# Side-chain substitutions in a minibinder against an acyltransferase

The target is the RTX toxin-activating lysine-acyltransferase from Enterobacterales.

Target sequence: MALPVISSINAAIHPLTDKFKDTNQQQIGVLLELCARAPLRSRIDIGSFLHWVKPAVFHHQYLLLWQEGDVSPYGYISWAWVNNTTLIRYLNDERFILHPSEWNEGENFIVVDFCCLGDMRRCFRYLLEKRNALKNMGLNTVYYRRPFHEGTG

Starting minibinder: PRPYYYIDLEEARRKLEEALEEGITSDEAILSYLAEVFGVSIEEAKLIYFFAGPPEDDEELERLARAEER

Predicted structure:
């Protein structure tokens, strides 16, 4: 169940190509530059950045958010498909760390990171088909952790 | 307050539809509405809007974008 559904969704968002491995390195670079522009993320050490970003890129469980007319993204979302045991840790452990092998083991959708520095609606115009792929997978519940950068609360 | 939250997508879509029916159509107003209704930050409201946001067809997105420009 989870593997076939996730593979179909990932293919709709990031179709596989012969240049897959080179594309992954380029995407990690794009995410690094984006995070450098985000105040709360620009101070994360390189090891932590790679720990949280590489699995998302390699599993194709991320999406870059573009504003219309821009040459670089202003945001991204990354997610994991975790099993029930991992979800329980995610919900209850303040020091939760997601092991690279745990990113695609179940049917529970957790947001790993979300950053949007730009205009949401204009980003949606570029993302309609890809966002619809995420919405059409039958999600009822999306889990996330506080705090996100620039929280007002 | 809990460090962990969830989004009930049916409830989020319903609340967004109520806002749109009341004429709340700009990004800032939609995000403020969602933040107030769900008791969350603007950044969390952006996440809610990402998943529950505009209808699935291009005509509706364009209609909403034109309303914002007015």
């Amino acid at each position: 169940m989870a593997l076939p559904v996730i593979s179909s969704i990932n293919a709709a968002i990031h179709p596989l190509t012969d240049k897959f491995k080179d594309t992954n390195q380029q995407q990690i670079g794009v995410l690094l530059e984006l995070c450098a522009r985000a105040p709360l993320r620009s101070r994360i050490d390189i090891g932590s950045f790679l720990h949280w970003v590489k699995p998302a890129v390699f599993h194709h469980q991320y999406l870059l958010l573009w504003q219309e007319g821009d040459v670089s993204p202003y945001g991204y979302i990354s997610w994991a498909w975790v099993n029930n045991t991992t979800l329980i840790r995610y919900l209850n452990d303040e020091r939760f760390i997601l092991h690279p092998s745990e990113w695609n083991e179940g049917e529970n959708f957790i947001v790993v990171d979300f950053c949007c520095l730009g205009d949401m609606r204009r980003c949606f115009r570029y993302l309609l088909e890809k966002r619809n792929a995420l919405k059409n997978m039958g999600l009822n519940t999306v889990y996330y952790r506080r705090p996100f950068h620039e929280g007002t609360g | 307050p809990r460090p962990y939250y969830y989004i009930d997508l049916e409830e989020a879509r319903r609340k967004l539809e109520e806002a749109l029916e009341e004429g709340i159509t700009s990004d800032e107003a939609i995000l403020s509405y969602l933040a107030e209704v769900f008791g969350v930050s603007i950044e969390e409201a952006k996440l809610i809007y990402f998943f529950a946001g505009p209808p699935e067809d291009d005509e509706e997105l364009e209609r909403l974008a034109r309303a914002e420009e007015r």

Nothing here rests on a binding measurement: every structure and outcome is a prediction.

## Round 1: P55E

P55, in the binder's helix 3, only grazes target L128. With glutamate here, predicted affinity is higher, and P55E becomes the current lead.

E55 lies against target N132, makes a backbone hydrogen bond to it, and also hydrogen bonds to target N136. These polar amides probably suit glutamate better than proline, whose ring offers no hydrogen bonds.

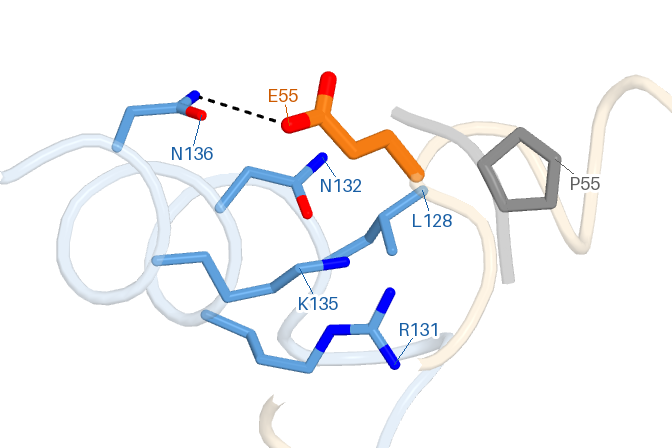
P55E, with the old side chain in gray, the new one in orange, and target residues including L128, N132 and N136 in blue. These views use one predicted model apiece and draw its polar contacts as dashes; the discussion ignores those that don't recur across predictions.

## Round 2: I30M/G39A/E55Q/D57N

Binder E55 holds the target's two asparagines, while the other positions are peripheral: I30 brushes target M120 and R121, G39 target R146, and D57 target R125. Predicted affinity is essentially unchanged, so the current lead stays.

Q55 still rests on target N132 and hydrogen bonds to N136, suggesting that this contact needs no negative charge. The other new residues make little or no contact.

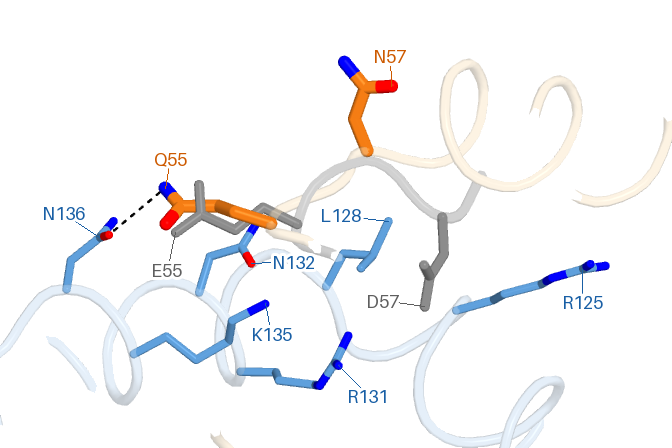
E55Q and D57N near target R125, L128, N132 and N136.

## Round 3: E43Y/Y49F/F50W/L61F

Binder F50 sits among target I77, F124, R131 and L134, and binder Y49 covers target M120 and F124. E43 only skims target F114 and C116, as L61 does target R125. The variant underperforms by a wide margin in silico and is dropped.

W50 reaches further, to target L63, L65 and L127, and Y43 hydrogen bonds to the backbone of target F114 and C115. F49 keeps the tyrosine's partners, while F61 finds none. The added bulk may strain the fit, but the contacts neither explain the loss nor single out a substitution.

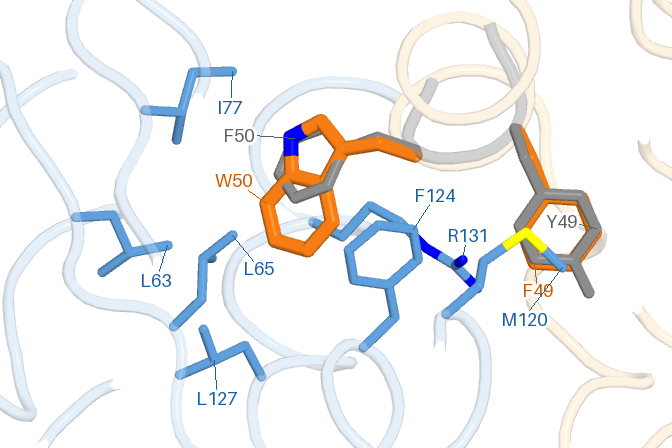
F50W and Y49F among target L63, L65, I77, M120 and F124.

## Round 4: K46R

K46, in the binder's helix 3, lies along target F114 and C116 and hydrogen bonds to the C116 backbone. The arginine variant is expected to be a much weaker binder and is not kept.

R46 gives up those contacts and leans on target M120. Binder D27 and L31 lose touch with that methionine, and binder T25 loses its backbone hydrogen bond to target R121. In this setting, the larger guanidinium group seems to displace its neighbours without securing a hydrogen bond of its own.

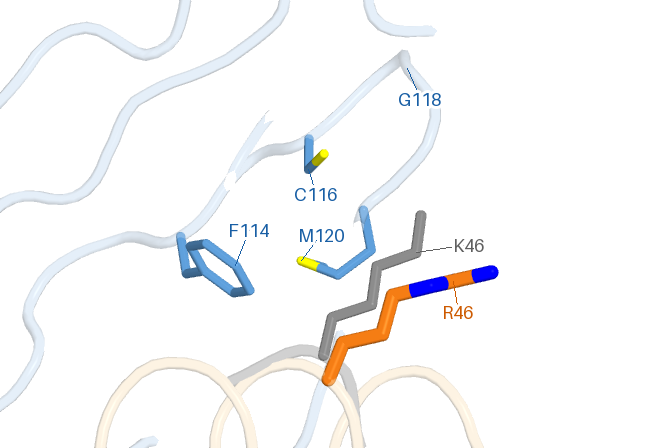
K46R beside target F114, C116, G118 and M120.

## Round 5: R2L/Y5E/F51W/E55Y

Binder F51 fills a hydrophobic pocket formed by target I77, F109, V111, L134, L139 and V142. Y5, on the binder's strand, pairs backbones with target Y144 and rests against it and R146. Binder E55 engages target N132 and N136, while R2 has no regular partner. Predicted affinity is far lower, and the current lead stands.

The variant cannot be placed reliably on the target, so there are no new contacts to read. Tryptophan may overfill the pocket, or glutamate may cover target Y144 poorly, but the effects cannot be separated.

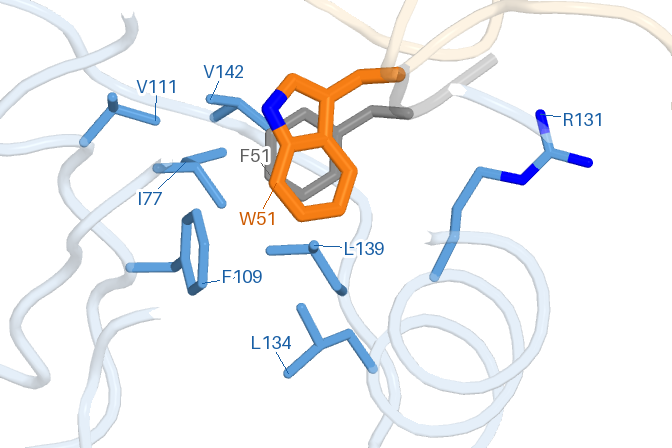
F51W with target I77, F109, V111, L134, L139 and V142.

## Round 6: E44Y

From helix 3, binder E44 forms a salt bridge with target R146 and a hydrogen bond with target Y144. The tyrosine variant underperforms in silico and is set aside.

Y44 still touches target Y144, but both polar interactions are gone. New salt bridges from binder E43 to target R41, and from binder D58 to target R131 and K135, do not make up the difference. The likely cost is removing the arginine's acidic partner.

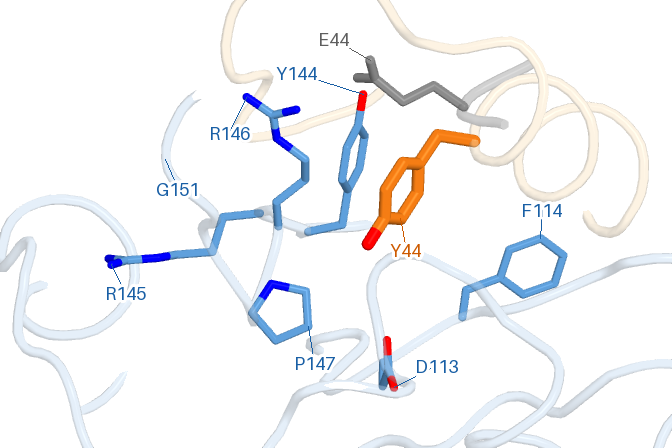
E44Y near target F114, Y144 and R146.

## Round 7: P3R

P3 lies in the binder's N-terminal loop and makes no lasting contact with the target. The variant performs on a par with the current lead in silico and is not adopted.

R3 just reaches target L91 and N92, probably too lightly to matter.

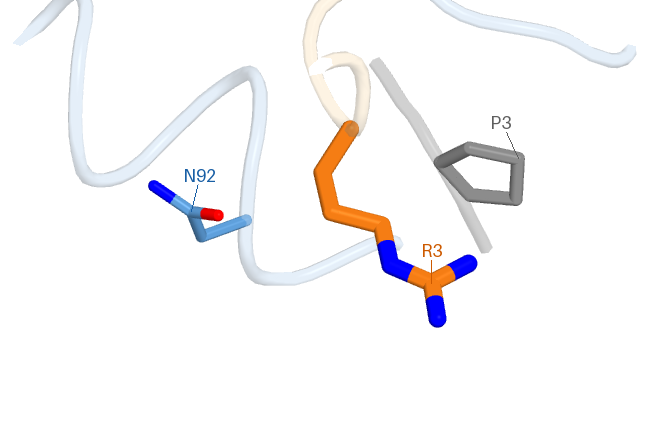
P3R near target N92.

## Round 8: R2Y/T25F/G39Q/Y49E

Binder Y49 covers target M120 and F124, and the T25 backbone hydrogen bonds to target R121. Binder G39 grazes target R146, and R2 is unengaged. Predicted affinity stays about level, leaving the current lead in place.

E49 trades aromatic packing for a salt bridge with target R121, while Y2 settles against target E94, R145 and R146. F25 retains the backbone bond, and Q39 has no partner. Gains and losses may simply cancel.

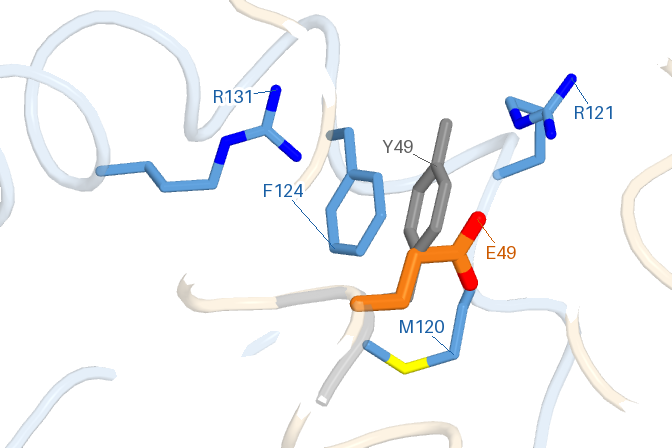
Y49E with target M120, R121, F124 and R131.

## Round 9: L64I

L64, in the binder's helix 4, has no consistent contact with the target. The variant is expected to bind about as well as the current lead, which is retained.

I64 is equally detached, so moving the side chain's branch point presumably changes little at the interface.

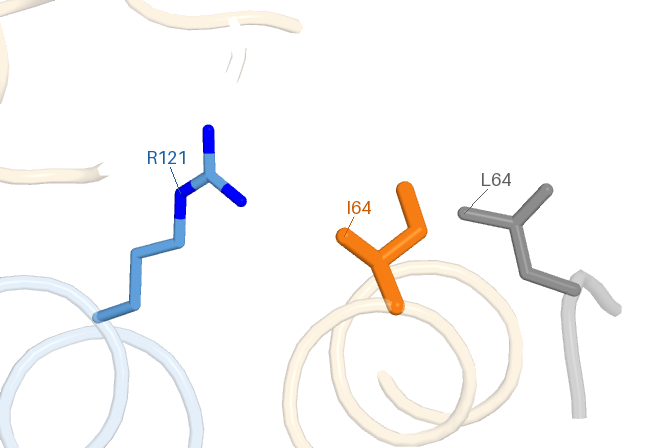
L64I near target R121, with the old binder laid onto the new pose.

## Round 10: E68T

Further along helix 4, binder E68 also lacks a stable partner in the current lead. Predicted affinity hardly moves, and the substitution is left behind.

T68 stays clear of the target too, which probably accounts for the neutral result.

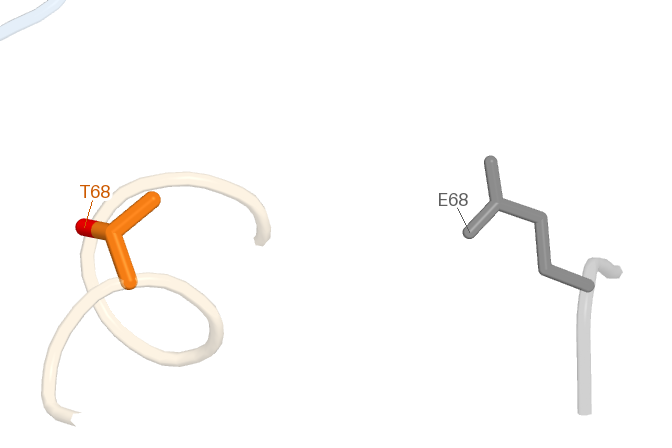
E68T, with the old binder laid onto the new pose and no target residue close enough to draw.

## Round 11: R2D/Y5M/F51E/E55T

Binder F51 occupies the hydrophobic pocket, Y5 lies on target Y144 and R146, E55 meets target N132 and N136, and R2 is free. This combination is expected to be a far weaker binder and is discarded.

No dependable binding mode emerges. Burying a carboxylate in the nonpolar pocket would be costly, making F51E a natural suspect. Still, this round and round 5 change the same four positions together, so neither isolates position 51.

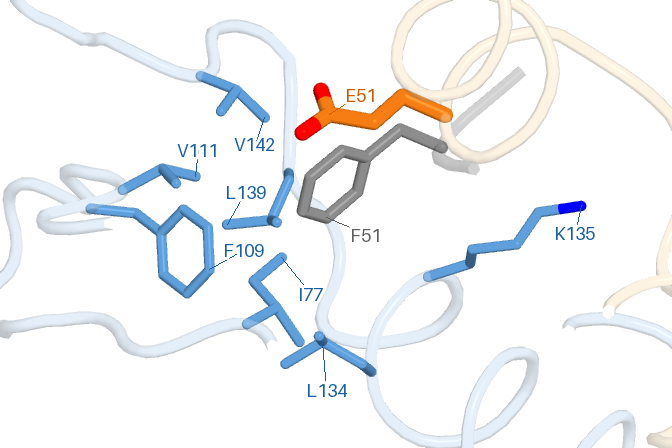
F51E among target I77, F109, V111, L134 and V142, with the variant laid onto the earlier design's pose.

## Round 12: Y6Q

Y6, on the binder's strand, lies across target T141 and Y143. The variant roughly matches the current lead in silico and does not replace it.

Q6 touches the same residues, and nearby binder P3 gains a backbone hydrogen bond with target R146. This position apparently has no need for an aromatic ring.

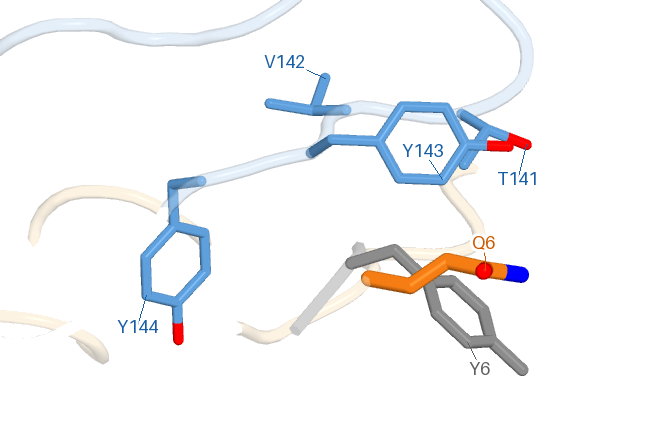
Y6Q against target T141, V142, Y143 and Y144.

## Round 13: E43Q

Binder E43 makes only glancing contact with target F114 and C116. Predicted affinity is much the same with glutamine, so glutamate stays.

Q43 hydrogen bonds to the backbone of target C116, something its amide is well equipped to do. The bond may merely repay the cost of displacing water.

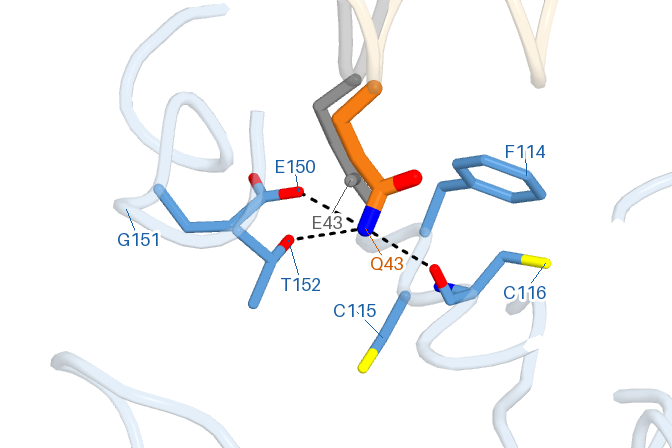
E43Q beside target F114, C115 and C116.

## Round 14: Y5L/Y6E/K46R/P54L

On the binder's strand, Y5 contacts target Y144 and R146, and Y6 contacts target T141 and Y143. In helix 3, K46 holds target F114 and C116, while the P54 backbone hydrogen bonds to target R131. The variant outperforms in silico and becomes the current lead, with all four substitutions joining P55E.

The binder shifts on the target. L54 nestles against target L127 and L134, plausibly extending the hydrophobic face of helix 3. L5 keeps the backbone pairing with target Y144, E6 keeps its predecessor's partners, and binder R2 and P3 add backbone hydrogen bonds to target R146.

Binder R46 again leans on target M120, but now also hydrogen bonds to the backbone of target G118. Since K46R alone is strongly unfavorable in round 4, either the shifted pose accommodates it or the other substitutions outweigh it. None can be credited individually.

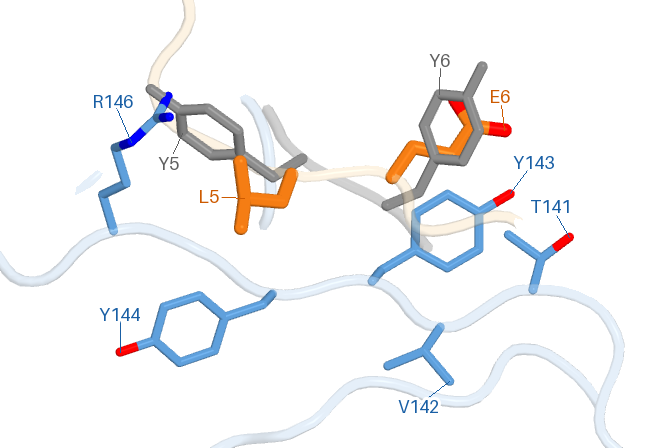
Y5L and Y6E alongside target T141, Y143, Y144 and R146.

## Round 15: P3R/L5F/D27L/A65R

Binder P3 and L5 pair with the backbone of target R146 and Y144, respectively. D27 hydrogen bonds to the backbone of target M120, and A65 fits against target F124 and R125. Predicted affinity is much lower, and the variant is rejected.

The pose moves again. R3 and F5 preserve the backbone pairing, but R3 brings its positive charge close to target R145. L27 touches target F124 but cannot replace the aspartate's hydrogen bond, R65 finds no partner, and binder R46 loses its bond to target G118. Repulsion, lost hydrogen bonds and too little room at position 65 could each contribute.

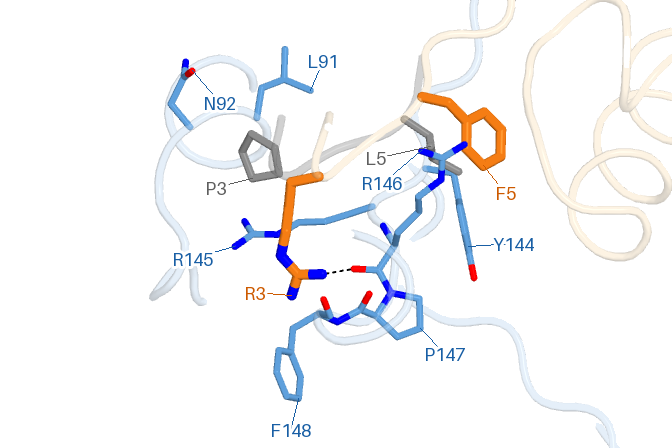
P3R and L5F near target Y144, R145, R146 and F148.

## Round 16: L5Y/L9R/L54Q/E68Q

Binder L9 lies against target L139 through V142 and shares a backbone hydrogen bond with N140. L5 pairs with target Y144, L54 contacts target L127 and L134, and E68 now rests on target R121. The variant underperforms heavily in silico, so the current lead holds.

The modelled complex is too uncertain to interpret. L9R and L54Q both put polar groups on largely hydrophobic surfaces, a plausible but unseparated cause. L5Y seems less suspect, since it restores a residue that earlier leads carry.

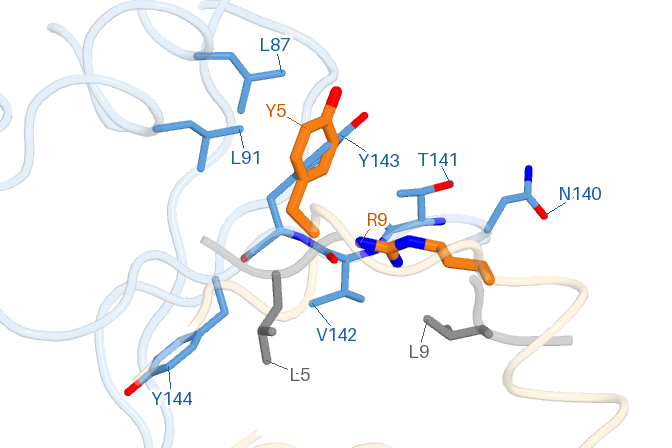
L9R and L5Y near target N140, T141, V142 and Y144, with the variant laid onto the earlier design's pose.

## The best design

The round 14 design, carrying Y5L/Y6E/K46R/P54L/P55E, is the best overall. It is expected to be a far stronger binder than the starting design, and its interface is predicted with confidence.

Final sequence: PRPYLEIDLEEARRKLEEALEEGITSDEAILSYLAEVFGVSIEEARLIYFFAGLEEDDEELERLARAEER

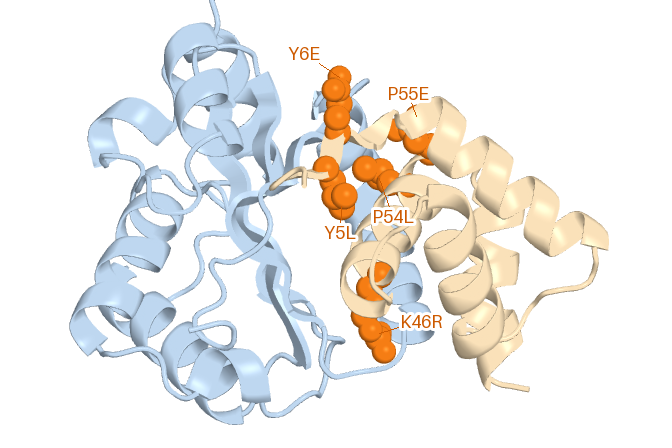
The final complex, with the target pale blue, the binder pale orange, and side chains that differ from the start as orange spheres.

## What this target wants from a binder

The predictions favor a binder that pairs with the target's strand, using backbone hydrogen bonds from positions 3, 5, 7 and 9 to target R146, Y144, V142 and N140. Side chains here have some freedom: leucine or tyrosine serves at position 5, and tyrosine, glutamine or glutamate at 6. Position 9 appears to want a hydrophobic residue.

They also favor a nonpolar face on helix 3. Binder L47, F50, F51 and L54 cover target I77, F109, V111, F114, L127, L134 and V142, with binder Y49 on target M120 and F124. In the final pose, helix 4 adds L61, L64 and the small A65 around target F124.

At the rim, the favored residues are acids at binder positions 44 and 58, facing target R146 and R131, and a hydrogen bond acceptor at 27 for the target M120 backbone. Glutamate is preferred to proline at 55, although its asparagine contacts do not persist in the final pose. Arginine at 46 is favored only together with the other round 14 substitutions.

The clearest things to avoid are tyrosine at 44 and K46R on its own. With less certainty, the combined substitutions argue against tryptophan at 50 or 51, charged or polar residues at 9, 51 and 54, leucine at 27, and arginine at 65.